Mutating a minibinder against the helicase HrpB

The target was the ATP-dependent helicase HrpB from Methylobacterium, possibly just one domain of it.

Target sequence: MRDASAQELLLLSALQQCRIELAAARGDEAERAATRRDLEAARHREEALQLELVRERERTEAVRLVLQALLMSLWRFGLRRRLFRSRIARLGRETPDEGPQSARHPVLLAEARRVLGVMVRPDPEA

The starting binder had 64 residues: SKRFLRKLARLLSKFLRRHADEETAREFERKAARIIENNSDGDKAVVAISEEVLDLFDRYHERR

Folding the sequences together gives this model.
């Protein structure tokens, strides 16, 4: 006949061990969840950086497009201002209003103004 | 007209200082000065200056 007190102590010890194992398992789950959140955050940071890289490339392209529009609008006596404005206006219409390609718009405007400001200054003898 | 060509070269040199670097702008200035000095044909000078500034701009941005 087993001692009922010894049986009870064995069962209590088994319950305590089970509780310890469950607490450890919950800790491991929390650690995995934290790691998963860190990975997601890193992916979002990467996506944001890739988008900013595309925007920066679009700004450089816009600078090049203004340079090309200027050069295509030159003749031996100066700048064909209507042609230049028309080329810039077309570039603006062809540039999306949203997304990373829209980074071209402020560059087109700023650089076109600079060209027109320098090239249209009066020379009464020319 | 050499007055216009010099104005154009100054504009394009400033352009290269803003959107490339000082070294690229100085190289352009040297080449543009030679083009202006050596060409009596204003249309050929405009074409040559135009080709040079595009080449220097593209060379800089390909190496960045």
């Amino acid at each position: 006949m087993r001692d009922a007190s010894a049986q009870e102590l064995l069962l209590l010890s088994a319950l305590q061990q089970c509780r310890i194992e469950l607490a450890a398992a919950r800790g491991d789950e929390a650690e995995r969840a934290a790691t998963r959140r860190d990975l997601e955050a890193a992916r979002h940071r990467e996506e944001a950086l890739q988008l900013e890289l595309v925007r920066e490339r679009e700004r450089t392209e816009a600078v090049r497009l203004v340079l090309q529009a200027l050069l295509m609008s030159l003749w031996r006596f100066g700048l064909r201002r209507r042609l230049f404005r028309s080329r810039i206006a077309r570039l603006g219409r062809e540039t999306p209003d949203e997304g990373p390609q829209s980074a071209r718009h402020p560059v087109l405007l700023a650089e076109a103004r600079r060209v027109l400001g320098v090239m249209v200054r009066p020379d009464p003898e020319a | 007209s050499k007055r216009f060509l010099r104005k154009l070269a100054r504009l394009l040199s400033k352009f290269l200082r803003r959107h490339a670097d000082e070294e690229t702008a100085r190289e352009f200035e040297r080449k543009a000065a030679r083009i202006i000095e050596n060409n009596s044909d204003g249309d050929k000078a405009v074409v040559a200056i135009s080709e040079e500034v595009l080449d220097l701009f593209d060379r800089y941005h390909e190496r960045r």

The target site comprised a helical stretch from Thr60 to Leu71, a loop from Leu74 to Leu79, and another helical stretch from Glu111 to Met119. The binder faced it with its first and third helices. All structures and binding effects here were computed, not measured. Each candidate was made by mutating the incumbent, the best binder so far, and was compared with it.

With Asp43Tyr and Ser50Tyr, both in the third helix, the binder was predicted to bind far less avidly. Asp43 had formed a salt bridge with target Arg76, and Ser50 had rested against target Leu71. The candidate could not be placed reliably, perhaps because one ring removed a charge pair while the other crowded a tight spot.

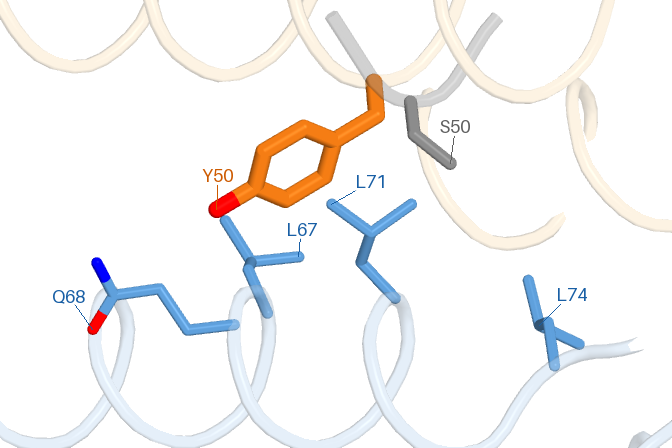
Ser50Tyr, with the old side chain gray, the new one orange, and target Leu67, Gln68, Leu71 and Leu74 blue. The close-ups each come from a single predicted structure, whose polar contacts are dashed; the description keeps to bonds found in a majority of the models.

The next candidate, Arg3Phe with Ser50Ala, was a predicted regression from the incumbent. In the first helix, Arg3 had only grazed target Asp123, and phenylalanine found no lasting partner. Ala50 still met target Leu71, so the contacts offered little explanation.

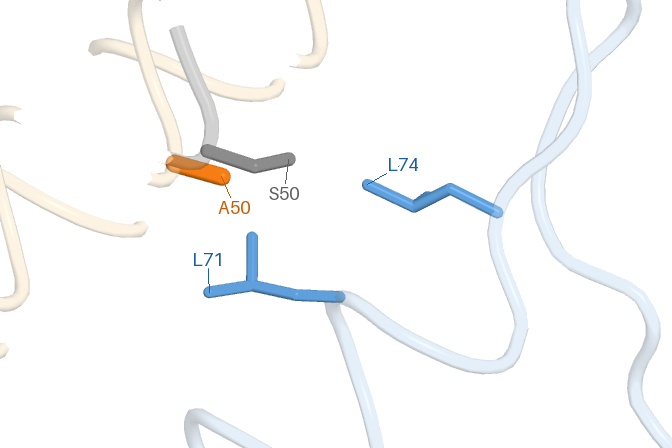
Ser50Ala beside target Leu71 and Leu74.

In the presence of Arg3Lys, Phe15Tyr and Leu54Glu, modelled binding appeared greatly diminished. Lys3 remained peripheral. Tyr15 kept phenylalanine's contacts with target Val63 and Leu67 and added a hydrogen bond to the Val63 backbone. Glu54 still touched target Leu71 but lost Leu67. Burying a carboxylate among leucines is costly and plausibly outweighed any gain.

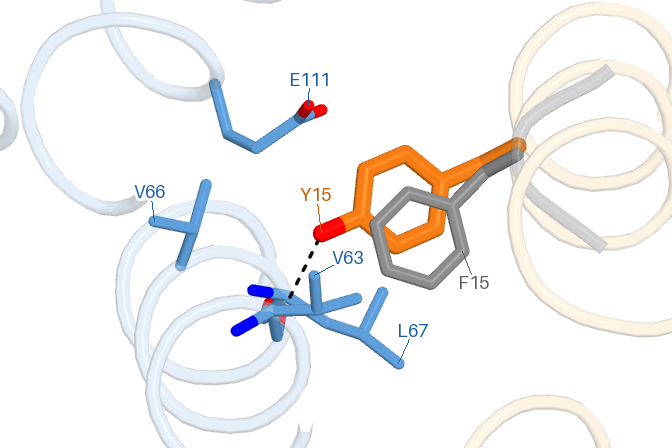
Phe15Tyr with target Val63, Val66, Leu67 and Glu111.

Given Arg3Asn, Leu11Phe and His19Trp, all in the first helix, the model expected weaker binding. Asn3 made no steady contact. Phe11 added target Leu70 and Val115 to leucine's partners, Val118 and Met119, while Trp19 preserved histidine's contacts with target Val63 and Glu111, including the hydrogen bond. Wider contact did not mean a better prediction, and the cause was unclear.

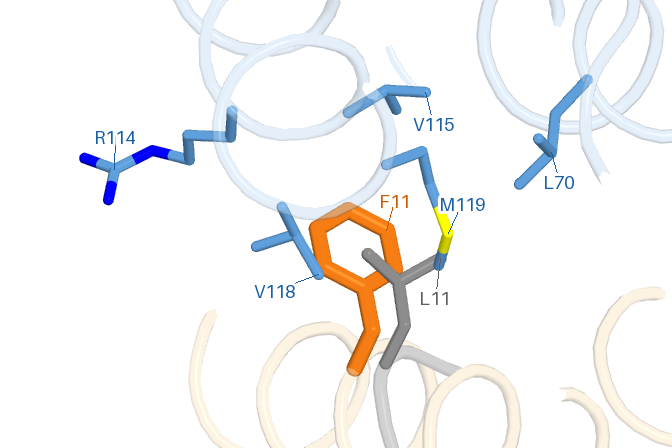
Leu11Phe among target Leu70, Val115, Val118 and Met119.

With Phe4Ser, Leu11Ser and Arg18Glu, the binder was expected to hold the target much less tightly. Phe4 had lain against target Arg76, Gly78 and Met119, and neither serine replaced the nonpolar packing it removed. Glu18 gave up arginine's salt bridge to target Glu111 and only brushed target Arg114. The binder shifted, probably because its first helix had lost so much grip.

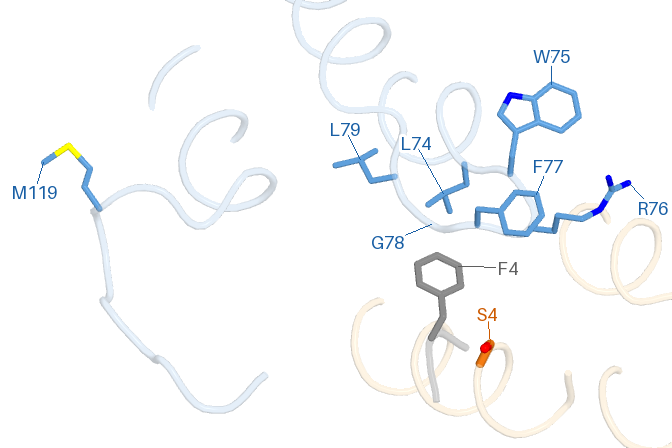
Phe4Ser near target Arg76, Gly78 and Met119.

Val46Asp, Ser50Asp and His61Ser together marked a steep predicted regression. The original third-helix residues had touched target Leu74, Leu71 and Thr60, respectively, and no dependable arrangement emerged without them. Aspartates facing leucines were a likely cause, since they would shed water without gaining a charged partner.

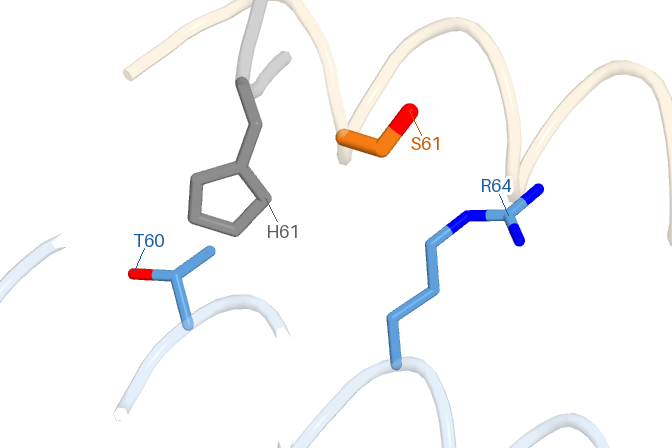
His61Ser, overlaid on the earlier design's pose, with target Thr60 and Arg64.

In the presence of Phe4Gly and Ser50Ala, computed binding fell sharply. Ala50 kept target Leu71, but glycine had no side chain to offer the target loop. Binder Asp43 and Val46 also stopped packing against target Arg76 and Leu74, suggesting that the ring had helped seat this end of the binder.

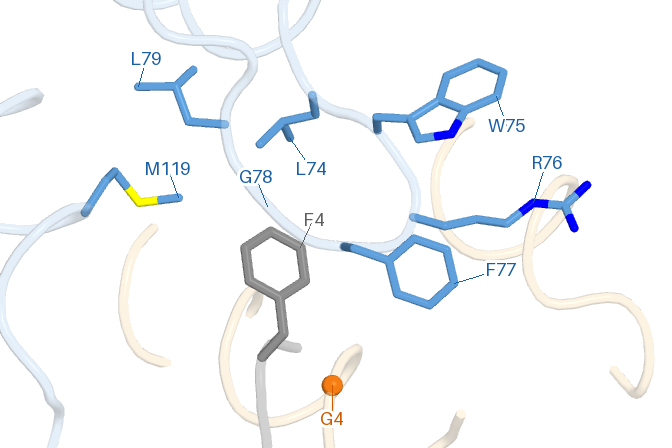
Phe4Gly beside the target loop from Leu74 to Leu79, and Met119.

Given Arg3Gln, Phe4Tyr and Asp58Gly, the model expected much poorer binding. Gln3 had no stable partner, while Tyr4 kept target Gly78 and Met119 and exchanged Arg76 for Phe77 and Val120. Gly58 abolished a salt bridge to target Arg64 and may also have loosened the third helix, as glycine often does.

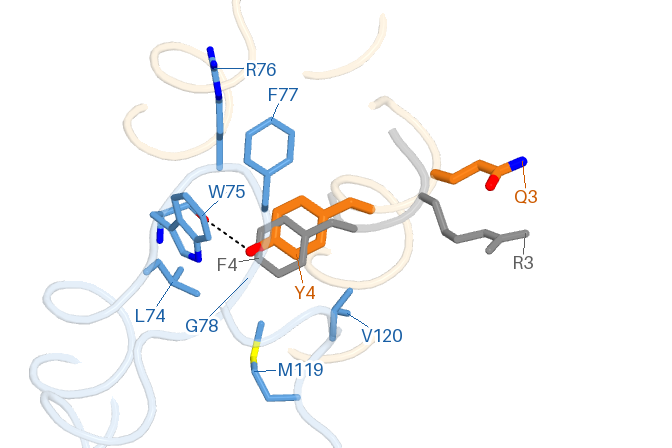
Phe4Tyr and Arg3Gln with target Arg76, Phe77, Gly78, Met119 and Val120.

With Ser1Leu, Leu8Ile and Gly42Asp, the binder was predicted to bind less avidly. Ser1 and Gly42 had skimmed target Arg76, and neither replacement engaged it. Ile8, in the first helix, retained target Leu74 and reached Met119. Meanwhile binder Phe4 traded target Met119 for Trp75, and binder Asp43 lost its packing on Arg76. No single mutation could be blamed.

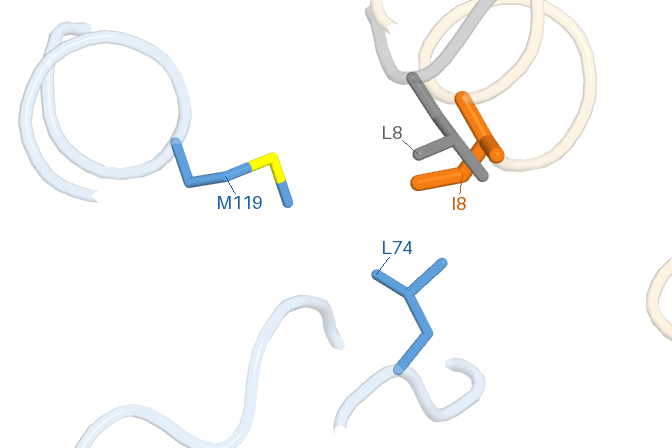
Leu8Ile with target Leu74 and Met119.

The candidate carrying Phe15Leu, Leu54Ala and Phe57Arg fell far behind the incumbent in predicted binding. All three original side chains had covered target Leu67, and both rings had also met target Val63. Shrinking two and charging the third probably dismantled a hydrophobic core, and the binder's placement became uncertain.

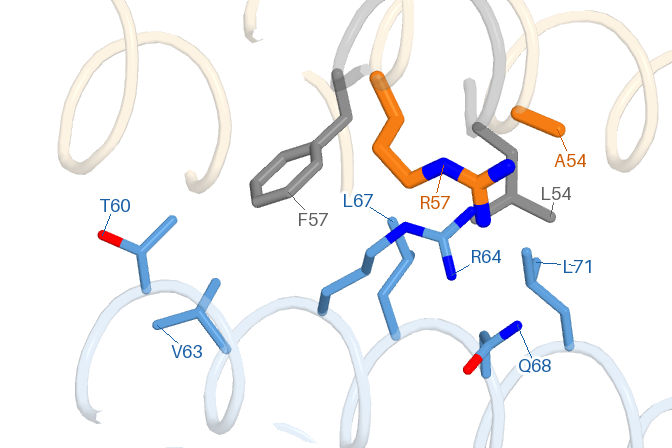
Phe57Arg and Leu54Ala, overlaid on the earlier design's pose, with target Val63, Arg64, Leu67 and Leu71.

In the presence of Leu8Ile and His61Tyr, modelled binding appeared enhanced. Ile8 touched target Gly78 as well as Leu74, and Tyr61 took over histidine's contact with target Thr60. Binder Leu11 gained target Leu70, and binder Leu12 gained Leu70 and Leu71, while Phe4 moved to target Phe77 and Arg121. Closer nonpolar packing may explain the gain, though Ile8 had also appeared in a weaker candidate and neither mutation was tested alone. Both passed into the new incumbent.

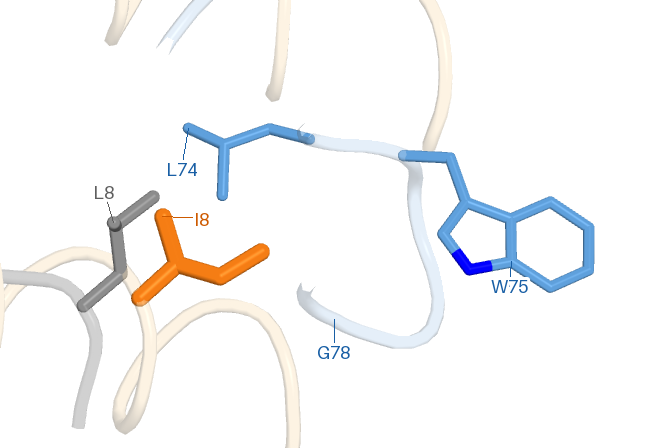
Leu8Ile with target Leu74, Trp75 and Gly78.

Given Phe15Tyr, Asp58Trp and Arg63Lys, the model expected severely diminished binding. No trustworthy pose was found. The mutations put a hydroxyl by target Val63 and Leu67, removed the charge pairing with target Arg64, and altered binder Arg63, which had formed a salt bridge with target Glu61. Any of these might have contributed.

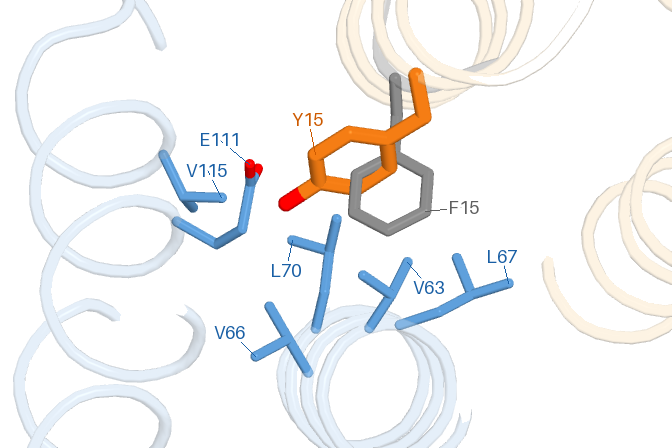
Phe15Tyr, overlaid on the earlier design's pose, with target Val63, Leu67, Leu70 and Val115.

With Phe15Leu and Arg18Gln, the binder was predicted to bind far more weakly. Again it lacked a convincing position. Leucine offered target Val63 and Leu67 less surface than the ring had, and neutral glutamine could not reproduce the salt bridge to target Glu111, so neighboring anchors may have weakened together.

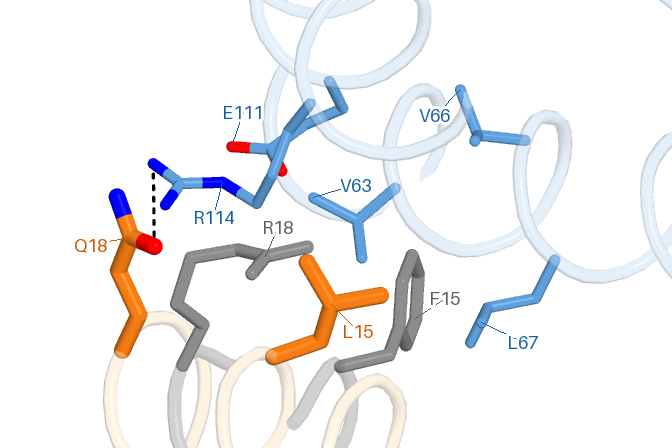
Phe15Leu and Arg18Gln with target Val63, Leu67, Glu111 and Arg114.

Phe4Pro, His19Asn and Phe57Tyr together were a predicted improvement on the incumbent. Pro4 kept target Phe77 but released Arg121. The smaller Asn19 retained target Val63 and the hydrogen bond to Glu111, and Tyr57 preserved the ring's packing against target Val63, Arg64 and Leu67. Binder Leu11 gained target Val115, and binder Phe15 gained Glu111, hinting that the first helix had settled closer. Proline is often tolerated in a helix's first turn, and Phe4 had already left its original contacts. Credit could not be divided, and all three mutations were carried forward.

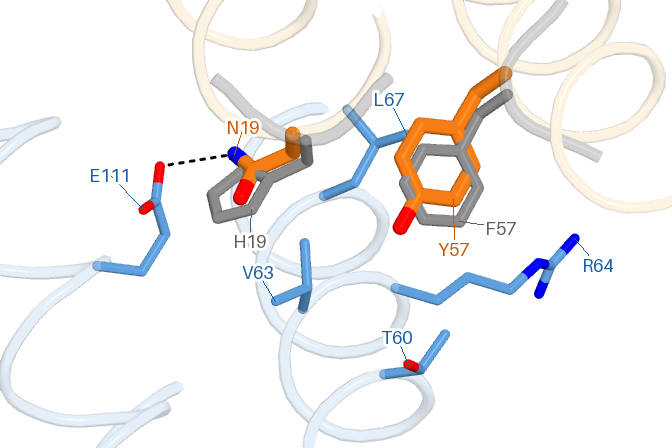
Phe57Tyr and His19Asn with target Val63, Arg64, Leu67 and Glu111.

In the presence of Pro4Phe and Asp58Glu, computed binding dropped steeply. The restored Phe4 touched target Phe77, as proline had. Glu58 kept the negative charge yet lost the salt bridge to target Arg64, suggesting that side-chain length mattered. Binder Phe15 also lost target Glu111. The reversion's share of the decline remained unknown.

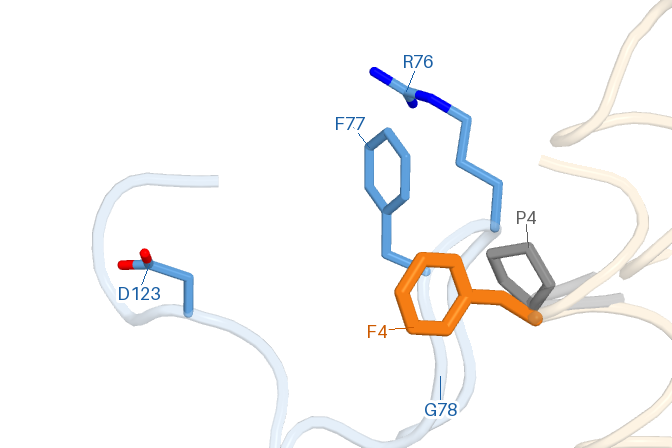
Pro4Phe with target Arg76, Phe77, Gly78 and Asp123.

Given Lys14Asp, Gly42Ala and Ser50Ala, the model expected essentially unaltered binding. Asp14 lost lysine's contact with target Val118, Ala42 packed against target Arg76 where glycine had only grazed it, and Ala50 kept target Leu71. The effects may have been small or may have cancelled. The incumbent stayed.

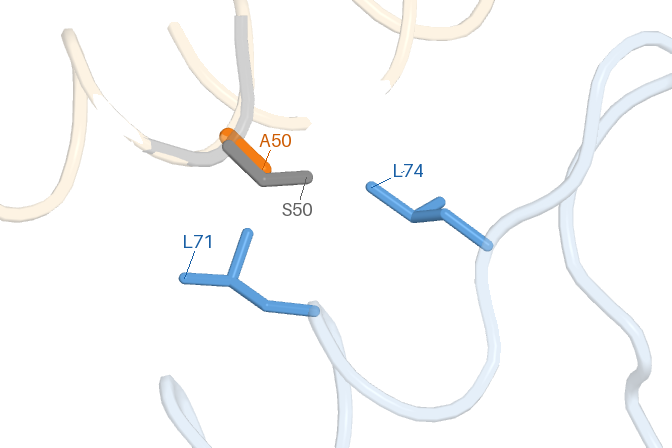
Ser50Ala next to target Leu71 and Leu74.

The best design therefore carried Phe4Pro, Leu8Ile, His19Asn, Phe57Tyr and His61Tyr. Its interface was modelled with confidence, and its predicted binding was far better than the starting binder's.

Final sequence: SKRPLRKIARLLSKFLRRNADEETAREFERKAARIIENNSDGDKAVVAISEEVLDLYDRYYERR

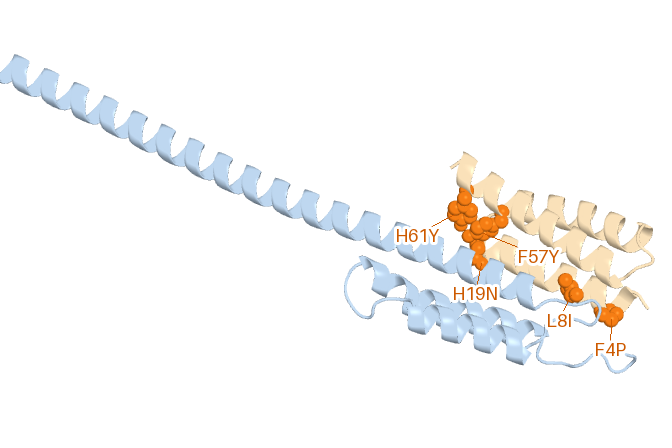
The final complex, with the target pale blue, the binder pale orange, and side chains that differ from the start as orange spheres.

The predictions favored a nonpolar center: binder Ile8, Leu11, Leu12 and Val46 against target Leu70, Leu71, Leu74, Val115, Val118 and Met119, with the rings of Phe15 and Tyr57 over target Val63 and Leu67. Binder position 50 appeared to suit a small, uncharged residue. At the ends, the best design placed Pro4 against target Phe77 and Tyr61 against target Thr60.

Around that center, the predictions favored matched polar partners: binder Arg18 and Asn19 for target Glu111, Asp43 for target Arg76, and Asp58 for target Arg64. Every candidate that replaced Phe15, Arg18 or Asp58 fared far worse, even when the substitution was conservative. Since mutations always came in groups, these preferences were inferences, but they argued against acids at binder positions 46, 50 and 54, bulk at 50, serine or glycine at 4, and shrinking the side chains that covered the target's hydrophobic patch.